Q: The target is the bacterial regulatory protein RecX.

Target sequence: MLLTVFNLNLPYFVTFLYFRFLPLYALPMRSSPRKLSSETDLYTAAINGLARRAYSVYEMRTYLERRAGDKTAVGRILDRLKQQKLLDDARYARQFVRLRAEIRKQGSFRIARDLRARGVPDRHIEAALAERAAESDESEIVRARLVRRLKSLRGPLDERSTASLYRSLLRAGFSADTIRRELRALPKISVDEFPDTPSEDT

Starting minibinder: SDDDDLLGLLMLHNIAQEAAREAADEAANPELAERRRRERRERGDADALGPAELAEKLRGRIQEILAEASPEVRREYREYARQ

Here is the predicted structure of the unmutated complex.
């Protein structure tokens, strides 16, 4: 059993090779674009960047293009990094969803929009959000936010406060259906006339 | 940015935790540890770190990143890692 679980193709093996052959923080703190004329120097810059934070393929392309004297090398370096599994948009999307949903308490619509802005393909965004939805219920996050807001109110919940809560939750990226369902669990509130999208003038 | 710092920390943390679990399995089963060392050697990866050494290296890297991170990132990482 233990032998069938251990797979030496796991990400930590790739991470081990990465840390084994690249000294941590050894390179100078230079962010000057367009000074790296050799492909070896550009690849080293990519490795140093990855040692400091996660990158999507699009983000790494942008990072390298700013620093490349020869922009044709960028495509080759990206292909090399993907082959080495140092860039992986599926993995990037999964970790991004965990951060934004678990720590930032954001809804899936905002998370998806922000992942698209980072250049992550929709297939990876959808897969990461589906995995999260199987593990956790966004209704619980919405309910927790509603409970916290209700505790801060000194008076009864009125239409103005309800509309403000609705808009805030919509901006955080929760679906209108989920918000309405949780608001209907509060007595004597109608939410059917609220818009499905945030107002631009808030 | 703080989100990018934290995203990197979460990735390293999860890899380190898996390595630590594998290290514990090998400590409890020396025959398993020897078999895995043999398998690495047969692949030409004889110089590869075992899971205990990998976990220690990754925890050290996490501490280096945390030392340069904002107080907010440090607090949020500690809260995540406590889970």
């Amino acid at each position: 059993m233990l032998l069938t679980v251990f797979n030496l193709n796991l990400p930590y093996f790739v991470t081990f090779l990465y840390f084994r052959f690249l000294p941590l923080y050894a390179l100078p703190m230079r962010s000057s674009p367009r000074k790296l004329s050799s492909e070896t120097d550009l690849y080293t810059a990519a490795i140093n960047g990855l040692a400091r934070r996660a990158y999507s393929v699009y983000e790494m392309r942008t990072y390298l293009e700013r620093r490349a004297g020869d922009k044709t090398a960028v495509g080759r370096i990206l292909d090399r990094l993907k082959q080495q599994k140092l860039l992986d948009d599926a993995r990037y999307a999964r970790q991004f969803v965990r951060l934004r949903a678990e720590i930032r308490k954001q809804g899936s619509f905002r998370i998806a929009r922000d992942l698209r802005a980072r250049g992550v393909p929709d297939r990876h965004i959808e897969a990461a959000l589906a995995e999260r939805a199987a593990e956790s219920d966004e209704s619980e996050i919405v309910r927790a936010r509603l409970v916290r807001r209700l505790k801060s109110l000194r008076g009864p919940l009125d239409e103005r406060s309800t509309a403000s809560l609705y808009r805030s939750l919509l901006r955080a990226g929760f679906s209108a259906d989920t918000i309405r369902r949780e608001l209907r669990a509060l007595p004597k509130i109608s939410v059917d006339e609220f818009p499905d999208t945030p107002s631009e003038d808030t | 940015s703080d989100d990018d710092d934290l995203l990197g920390l979460l990735m390293l943390h999860n890899i380190a935790q898996e390595a630590a679990r594998e290290a514990a399995d090998e400590a409890a089963n020396p025959e398993l540890a020897e078999r895995r060392r043999r398998e690495r050697r047969e692949r030409g990866d004889a110089d590869a770190l075992g899971p205990a050494e990998l976990a220690e290296k990754l925890r050290g890297r996490i501490q280096e990143i945390l030392a340069e991170a904002s107080p907010e990132v440090r607090r949020e990482y500690r809260e995540y890692a406590r889970q």

A: All structures and binding outcomes here are computed, not measured.

Q: What would you anticipate for binding with Y80L in the binder?

A: A large predicted improvement. In helix 4, Y80 hydrogen-bonds to target R98 and rests against I103. Leucine, in a shifted pose, makes a backbone hydrogen bond to R98 and nestles among target R98, L99, E102 and I103. It probably fits their hydrocarbon portions better than a ring does. This variant becomes the working design.

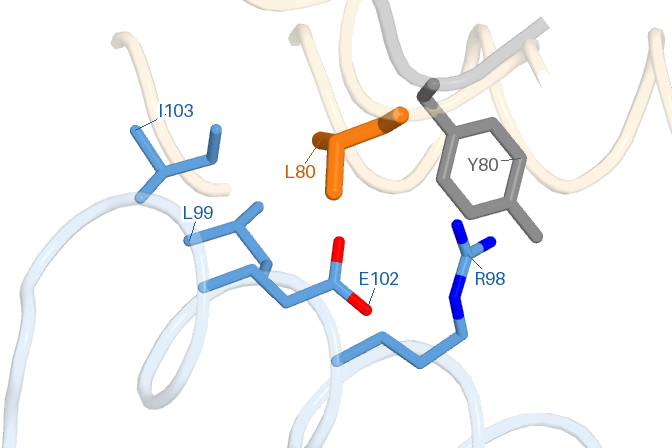
Y80L beside target R98, L99, E102 and I103, with the old side chain gray, the new one orange and target residues blue. Each close-up shows one of several predicted models, with close polar atoms joined by dashes; the text follows the consensus of the predictions, so the two can differ.

Q: In which direction should E22I shift affinity?

A: Downward, by prediction. Neither side chain at this helix 1 position holds a steady contact with the target. Binder R61 loses its contact with target L17, but the cause of the decline is unclear. E22 stays.

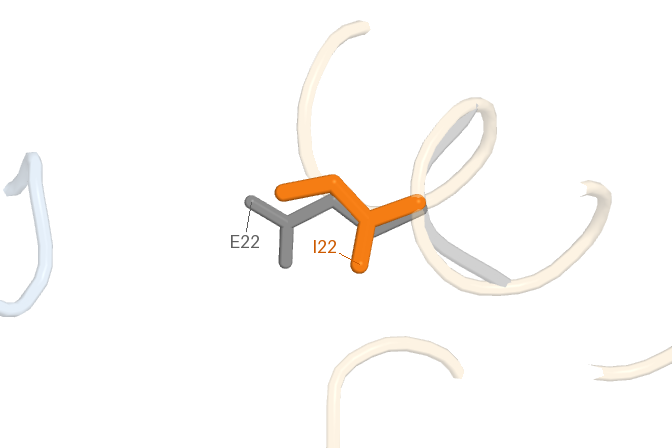
E22I, with no target residue near enough to draw.

Q: Tighter or looser binding after L10T with I15Y?

A: Much looser is the prediction. In helix 1, L10 lies against target Q95, and I15 only grazes target R91. The variant cannot be placed reliably on the target, so its contacts are unknown. Neither substitution can be blamed alone, and both are dropped.

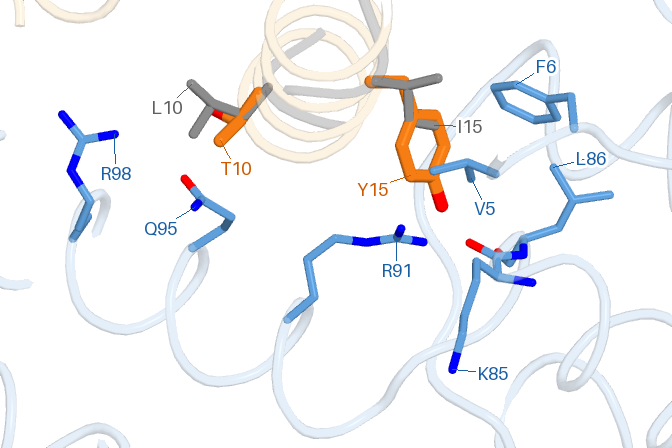
L10T and I15Y laid onto the earlier pose, near target K85, L86, R91, Q95 and R98.

Q: If you tried L7V, what outcome would you expect?

A: A decline in modelled binding. L7, in helix 1, touches target Q95, F96 and L99. With valine the pose shifts, and the side chain meets target A54, Y92, Q95 and F96. The shorter, beta-branched residue may fill this largely hydrophobic patch less well. The working design keeps L7.

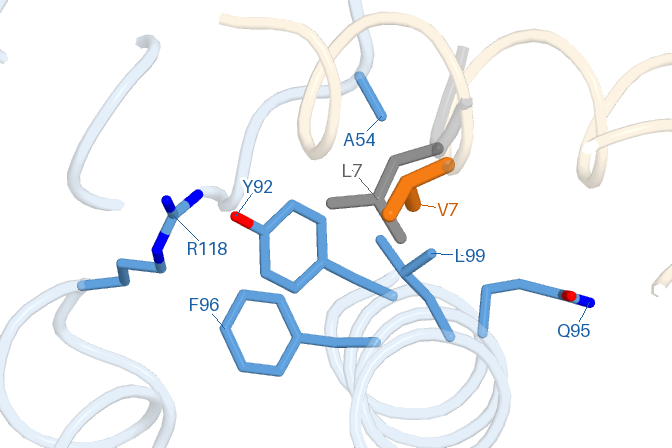
L7V among target A54, Y92, Q95, F96 and L99.

Q: Predict which way N14E moves affinity.

A: Upward; predicted affinity rises. N14, in helix 1, just brushes target Q95. Glutamate hydrogen-bonds to that residue, forms a salt bridge with target R94 and leans on R91. A negative charge plausibly suits this arginine-rich stretch. Binder L10 also gains contact with target L99, and binder R43 with target Q83. N14E joins the working design.

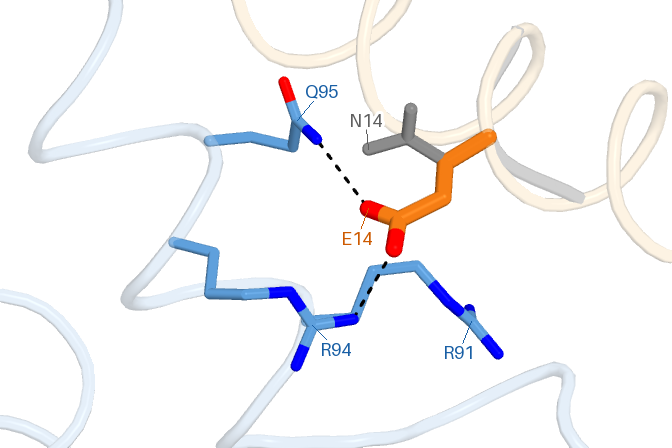
N14E beside target R91, R94 and Q95.

Q: Is binding tighter or looser with R61T?

A: Neither, really, in the prediction. From helix 3, R61 hydrogen-bonds to the backbone of target A51, while threonine makes no lasting contact. That bond apparently contributes little. The working design retains R61.

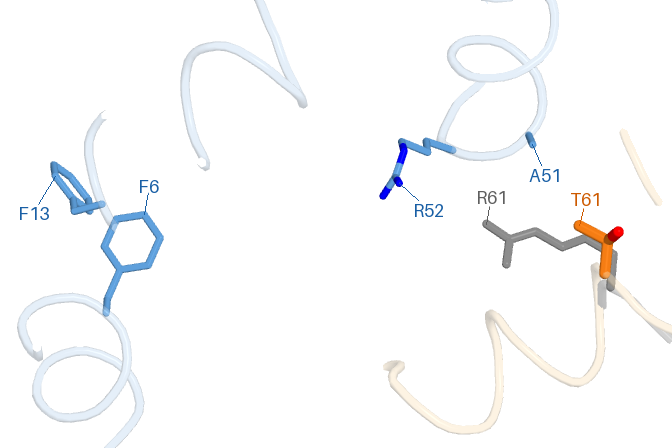
R61T near target F6, F13, A51 and R52.

Q: What do you anticipate from D45S?

A: A predicted decline. D45 sits in a loop and scarcely reaches target Q84, and serine has no stable partner. The pose shifts, separating binder M11 from target A54, binder R43 from target Q83, and binder R61 from the backbone of target A51. The cost may therefore be indirect, through how the binder sits. D45 stays.

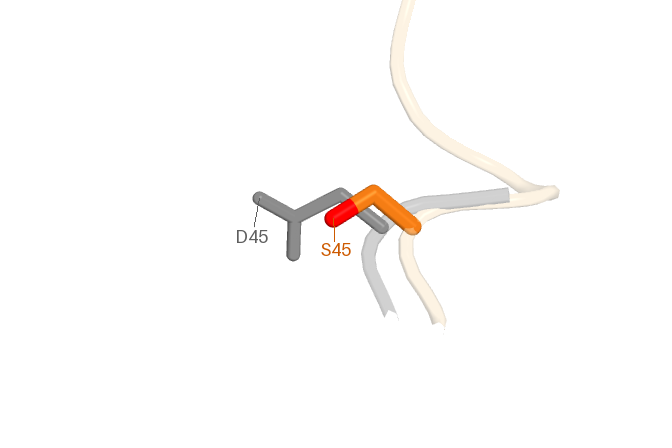
D45S, with no target residue within drawing range.

Q: Which way does L80W send affinity?

A: Sharply downward, as computed. L80 fits against target R98, E102 and I103. Tryptophan still touches R98 and I103 and hydrogen-bonds to E102, but the backbone bond to R98 disappears. As the pose moves, binder L10, M11 and E14 lose packing against target Q95, Y92 and R91, respectively. The bulky ring seems to unsettle helix 1 as well, and L80 is kept.

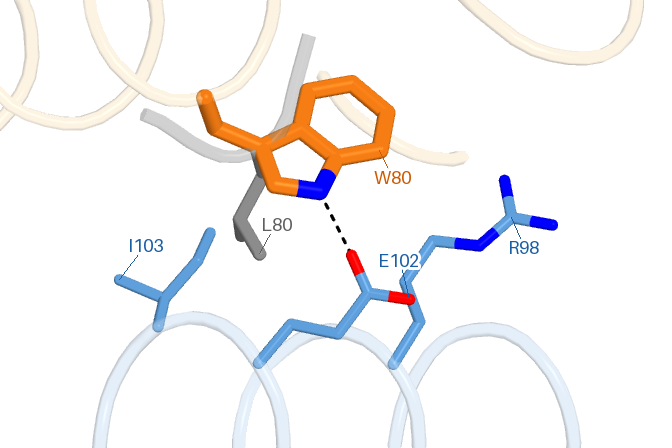
L80W beside target R98, E102 and I103.

Q: Tighter or looser after L7Y?

A: Far looser, the prediction says. In the working design, L7 sits among target A54, Y92, Q95 and F96. Tyrosine trades Y92 for target L99, and the pose changes. Salt bridges from binder D3 to target R100 and from binder D4 to target R118 break, suggesting that the larger side chain displaces the start of helix 1. L7 remains.

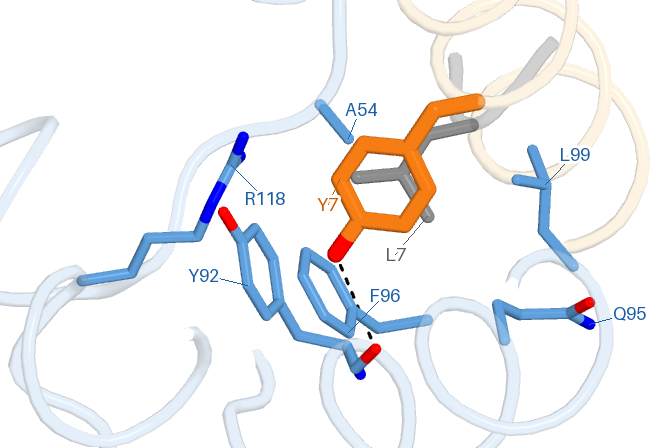
L7Y with target A54, Y92, Q95, F96, L99 and R118.

Q: What outcome for binding would you expect from L80F?

A: A computed decline. Phenylalanine still touches target R98 but gives up leucine's backbone hydrogen bond and its contacts with target E102 and I103. In the altered pose, binder L6 reaches target I103 and binder Q83 bonds to target E102, apparently without making up the loss. Tyrosine, tryptophan and phenylalanine all rank below leucine, suggesting that this site disfavors aromatic shapes. L80 stays.

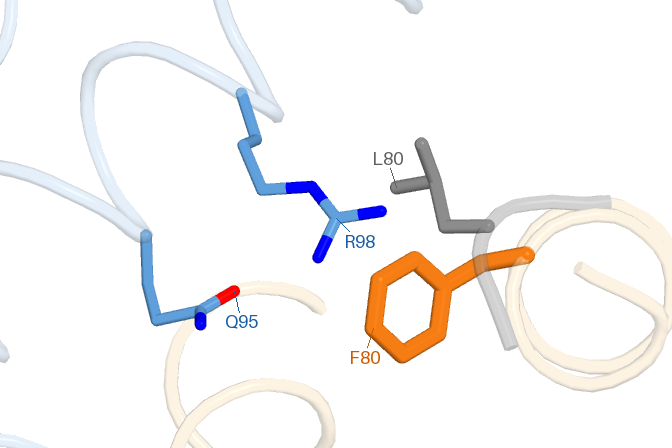
L80F near target Q95 and R98.

Q: Predict the direction of affinity with D3T and E79K together.

A: Neither direction; predicted affinity is about unchanged. D3, in helix 1, forms salt bridges with target R100 and R104, whereas threonine only hydrogen-bonds to R104. In helix 4, E79 skims target I103, and lysine brings a like charge near target K105. A new salt bridge from binder D45 to target R80 may offset these apparent costs. Neither substitution is carried forward.

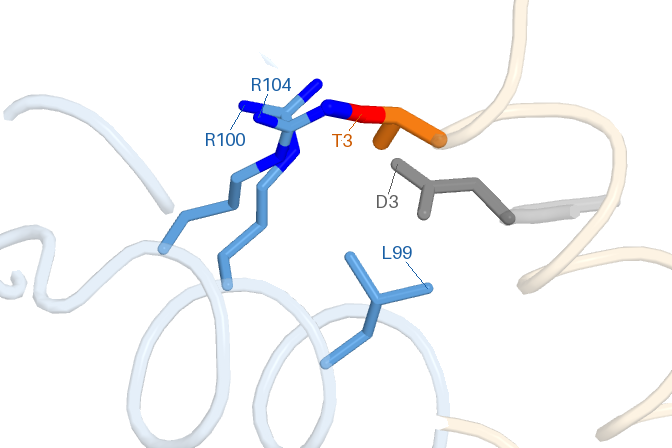
D3T beside target L99, R100 and R104.

Q: Does L7I with L80D tighten or loosen binding?

A: It is predicted to loosen it greatly. The pair replaces the leucine facing target Y92 and F96 and the one facing target E102 and I103, and no dependable pose emerges. Aspartate might be repelled by E102, and isoleucine's branching might fit poorly, but their effects cannot be separated. Both leucines stay.

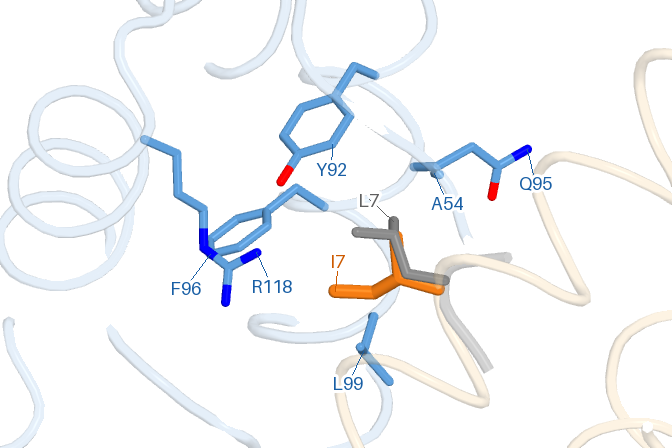
L7I among target A54, Y92, Q95, F96 and L99.

Q: If you tried L10H with M11Q, what would you anticipate?

A: A decline in predicted binding. In helix 1, L10 touches target Q95 and L99, and M11 spans target A54, R91, Y92 and Q95. Histidine keeps Q95 and hydrogen-bonds to target R98, while glutamine keeps A54 and hydrogen-bonds to R91. The pose shifts, and binder L7 leaves target A54 and Y92. For the pair, new polar bonds seem a poor exchange for hydrophobic packing, and neither is adopted.

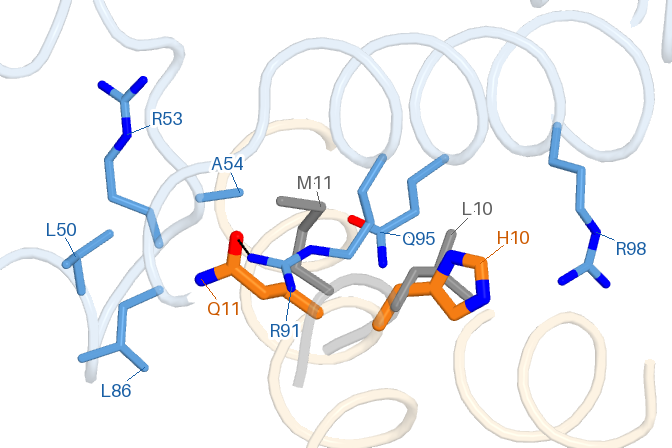
L10H and M11Q near target A54, L86, R91, Q95 and R98.

Q: In which direction would L7R shift affinity?

A: Steeply downward, by prediction. Arginine keeps leucine's contact with target F96 and hydrogen-bonds to Y92, but puts positive charge close to target R53 and R118. The binder shifts, its L10 losing target L99 and its M11 losing target Y92 and Q95. Repulsion and disrupted packing probably both contribute. The working design keeps L7.

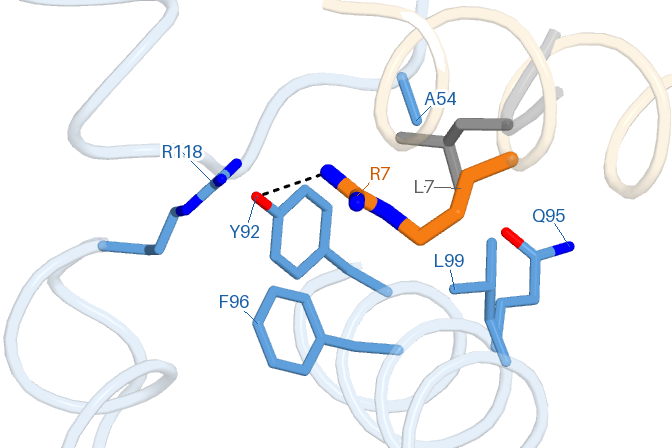
L7R with target A54, Y92, Q95, F96, L99 and R118.

Q: Tighter or looser binding after D4E with A48M?

A: Tighter, as modelled. D4, in helix 1, forms a salt bridge with target R118, and the longer glutamate reaches both R118 and R53. In a loop, A48 has no regular partner, while methionine lies against target Q84. In the adjusted pose, binder D45 engages target R80 and Q84, although binder E14 loses its bonds to target R94 and Q95. Added reach may help at either position, but neither substitution can take the credit alone. Both enter the working design.

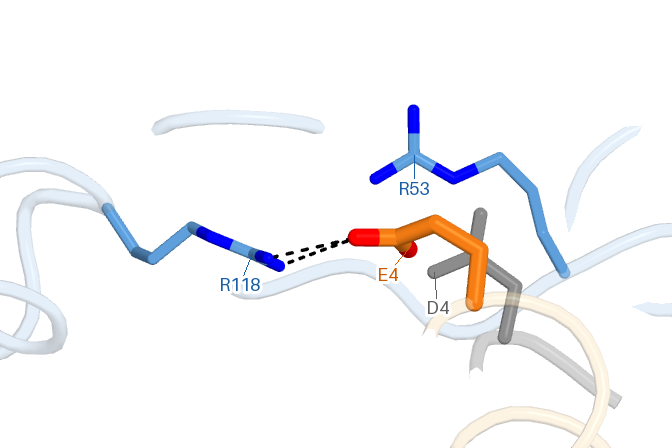
D4E beside target R53 and R118.

Q: What would you expect of K57Q?

A: Essentially no change in predicted binding. Neither lysine nor glutamine at this helix 3 position stays in touch with the target. Binder L49 picks up a contact with target F13, with no evident benefit. K57 is retained.

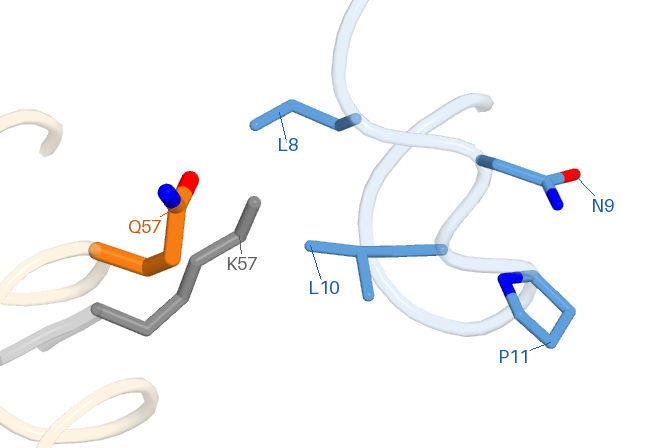
K57Q near target L8, N9, L10 and P11.

Q: Which variant ranks highest overall?

A: The one carrying D4E, N14E, A48M and Y80L. It is predicted to bind far better than the start, and its interface is modelled with confidence.

Its sequence: SDDEDLLGLLMLHEIAQEAAREAADEAANPELAERRRRERRERGDADMLGPAELAEKLRGRIQEILAEASPEVRREYRELARQ

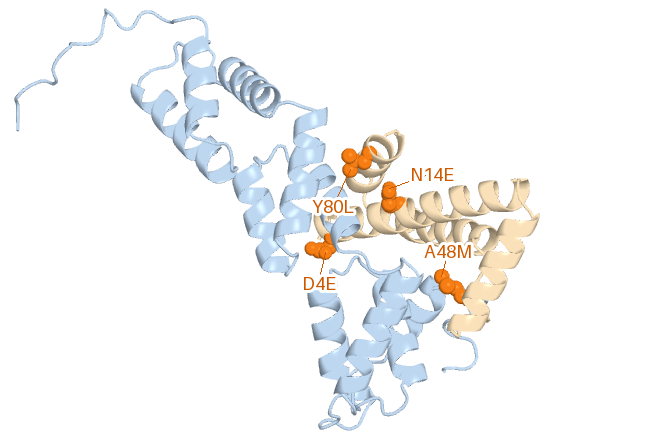
The whole final complex, with the target pale blue, the binder pale orange and side chains that differ from the start as orange spheres.

Q: What does this target want from a binder?

A: The predictions favor an aliphatic center edged with acidic residues. At binder position 7, against target A54, Y92, Q95 and F96, leucine outranks valine and far outranks tyrosine and arginine. Leucine is also preferred at binder position 80, beside target R98, E102 and I103. Binder L10 and M11 extend the hydrophobic face, though the evidence for them comes from paired substitutions.

Around that center, the target's positive charges appear to reward acids. Glutamate is favored at binder position 14, near target R91. Binder E4, reaching target R53 and R118, is favored together with binder M48 against target Q84. Binder E22 and D45 look worth keeping, and in the final model they pair with target K85 and R80, respectively. Binder positions 57 and 61 tolerate the substitutions tried.

The predictions argue against aromatic rings at binder positions 7 and 80, a shorter or positively charged side chain at 7, and making 10 and 11 polar together, even when that adds hydrogen bonds.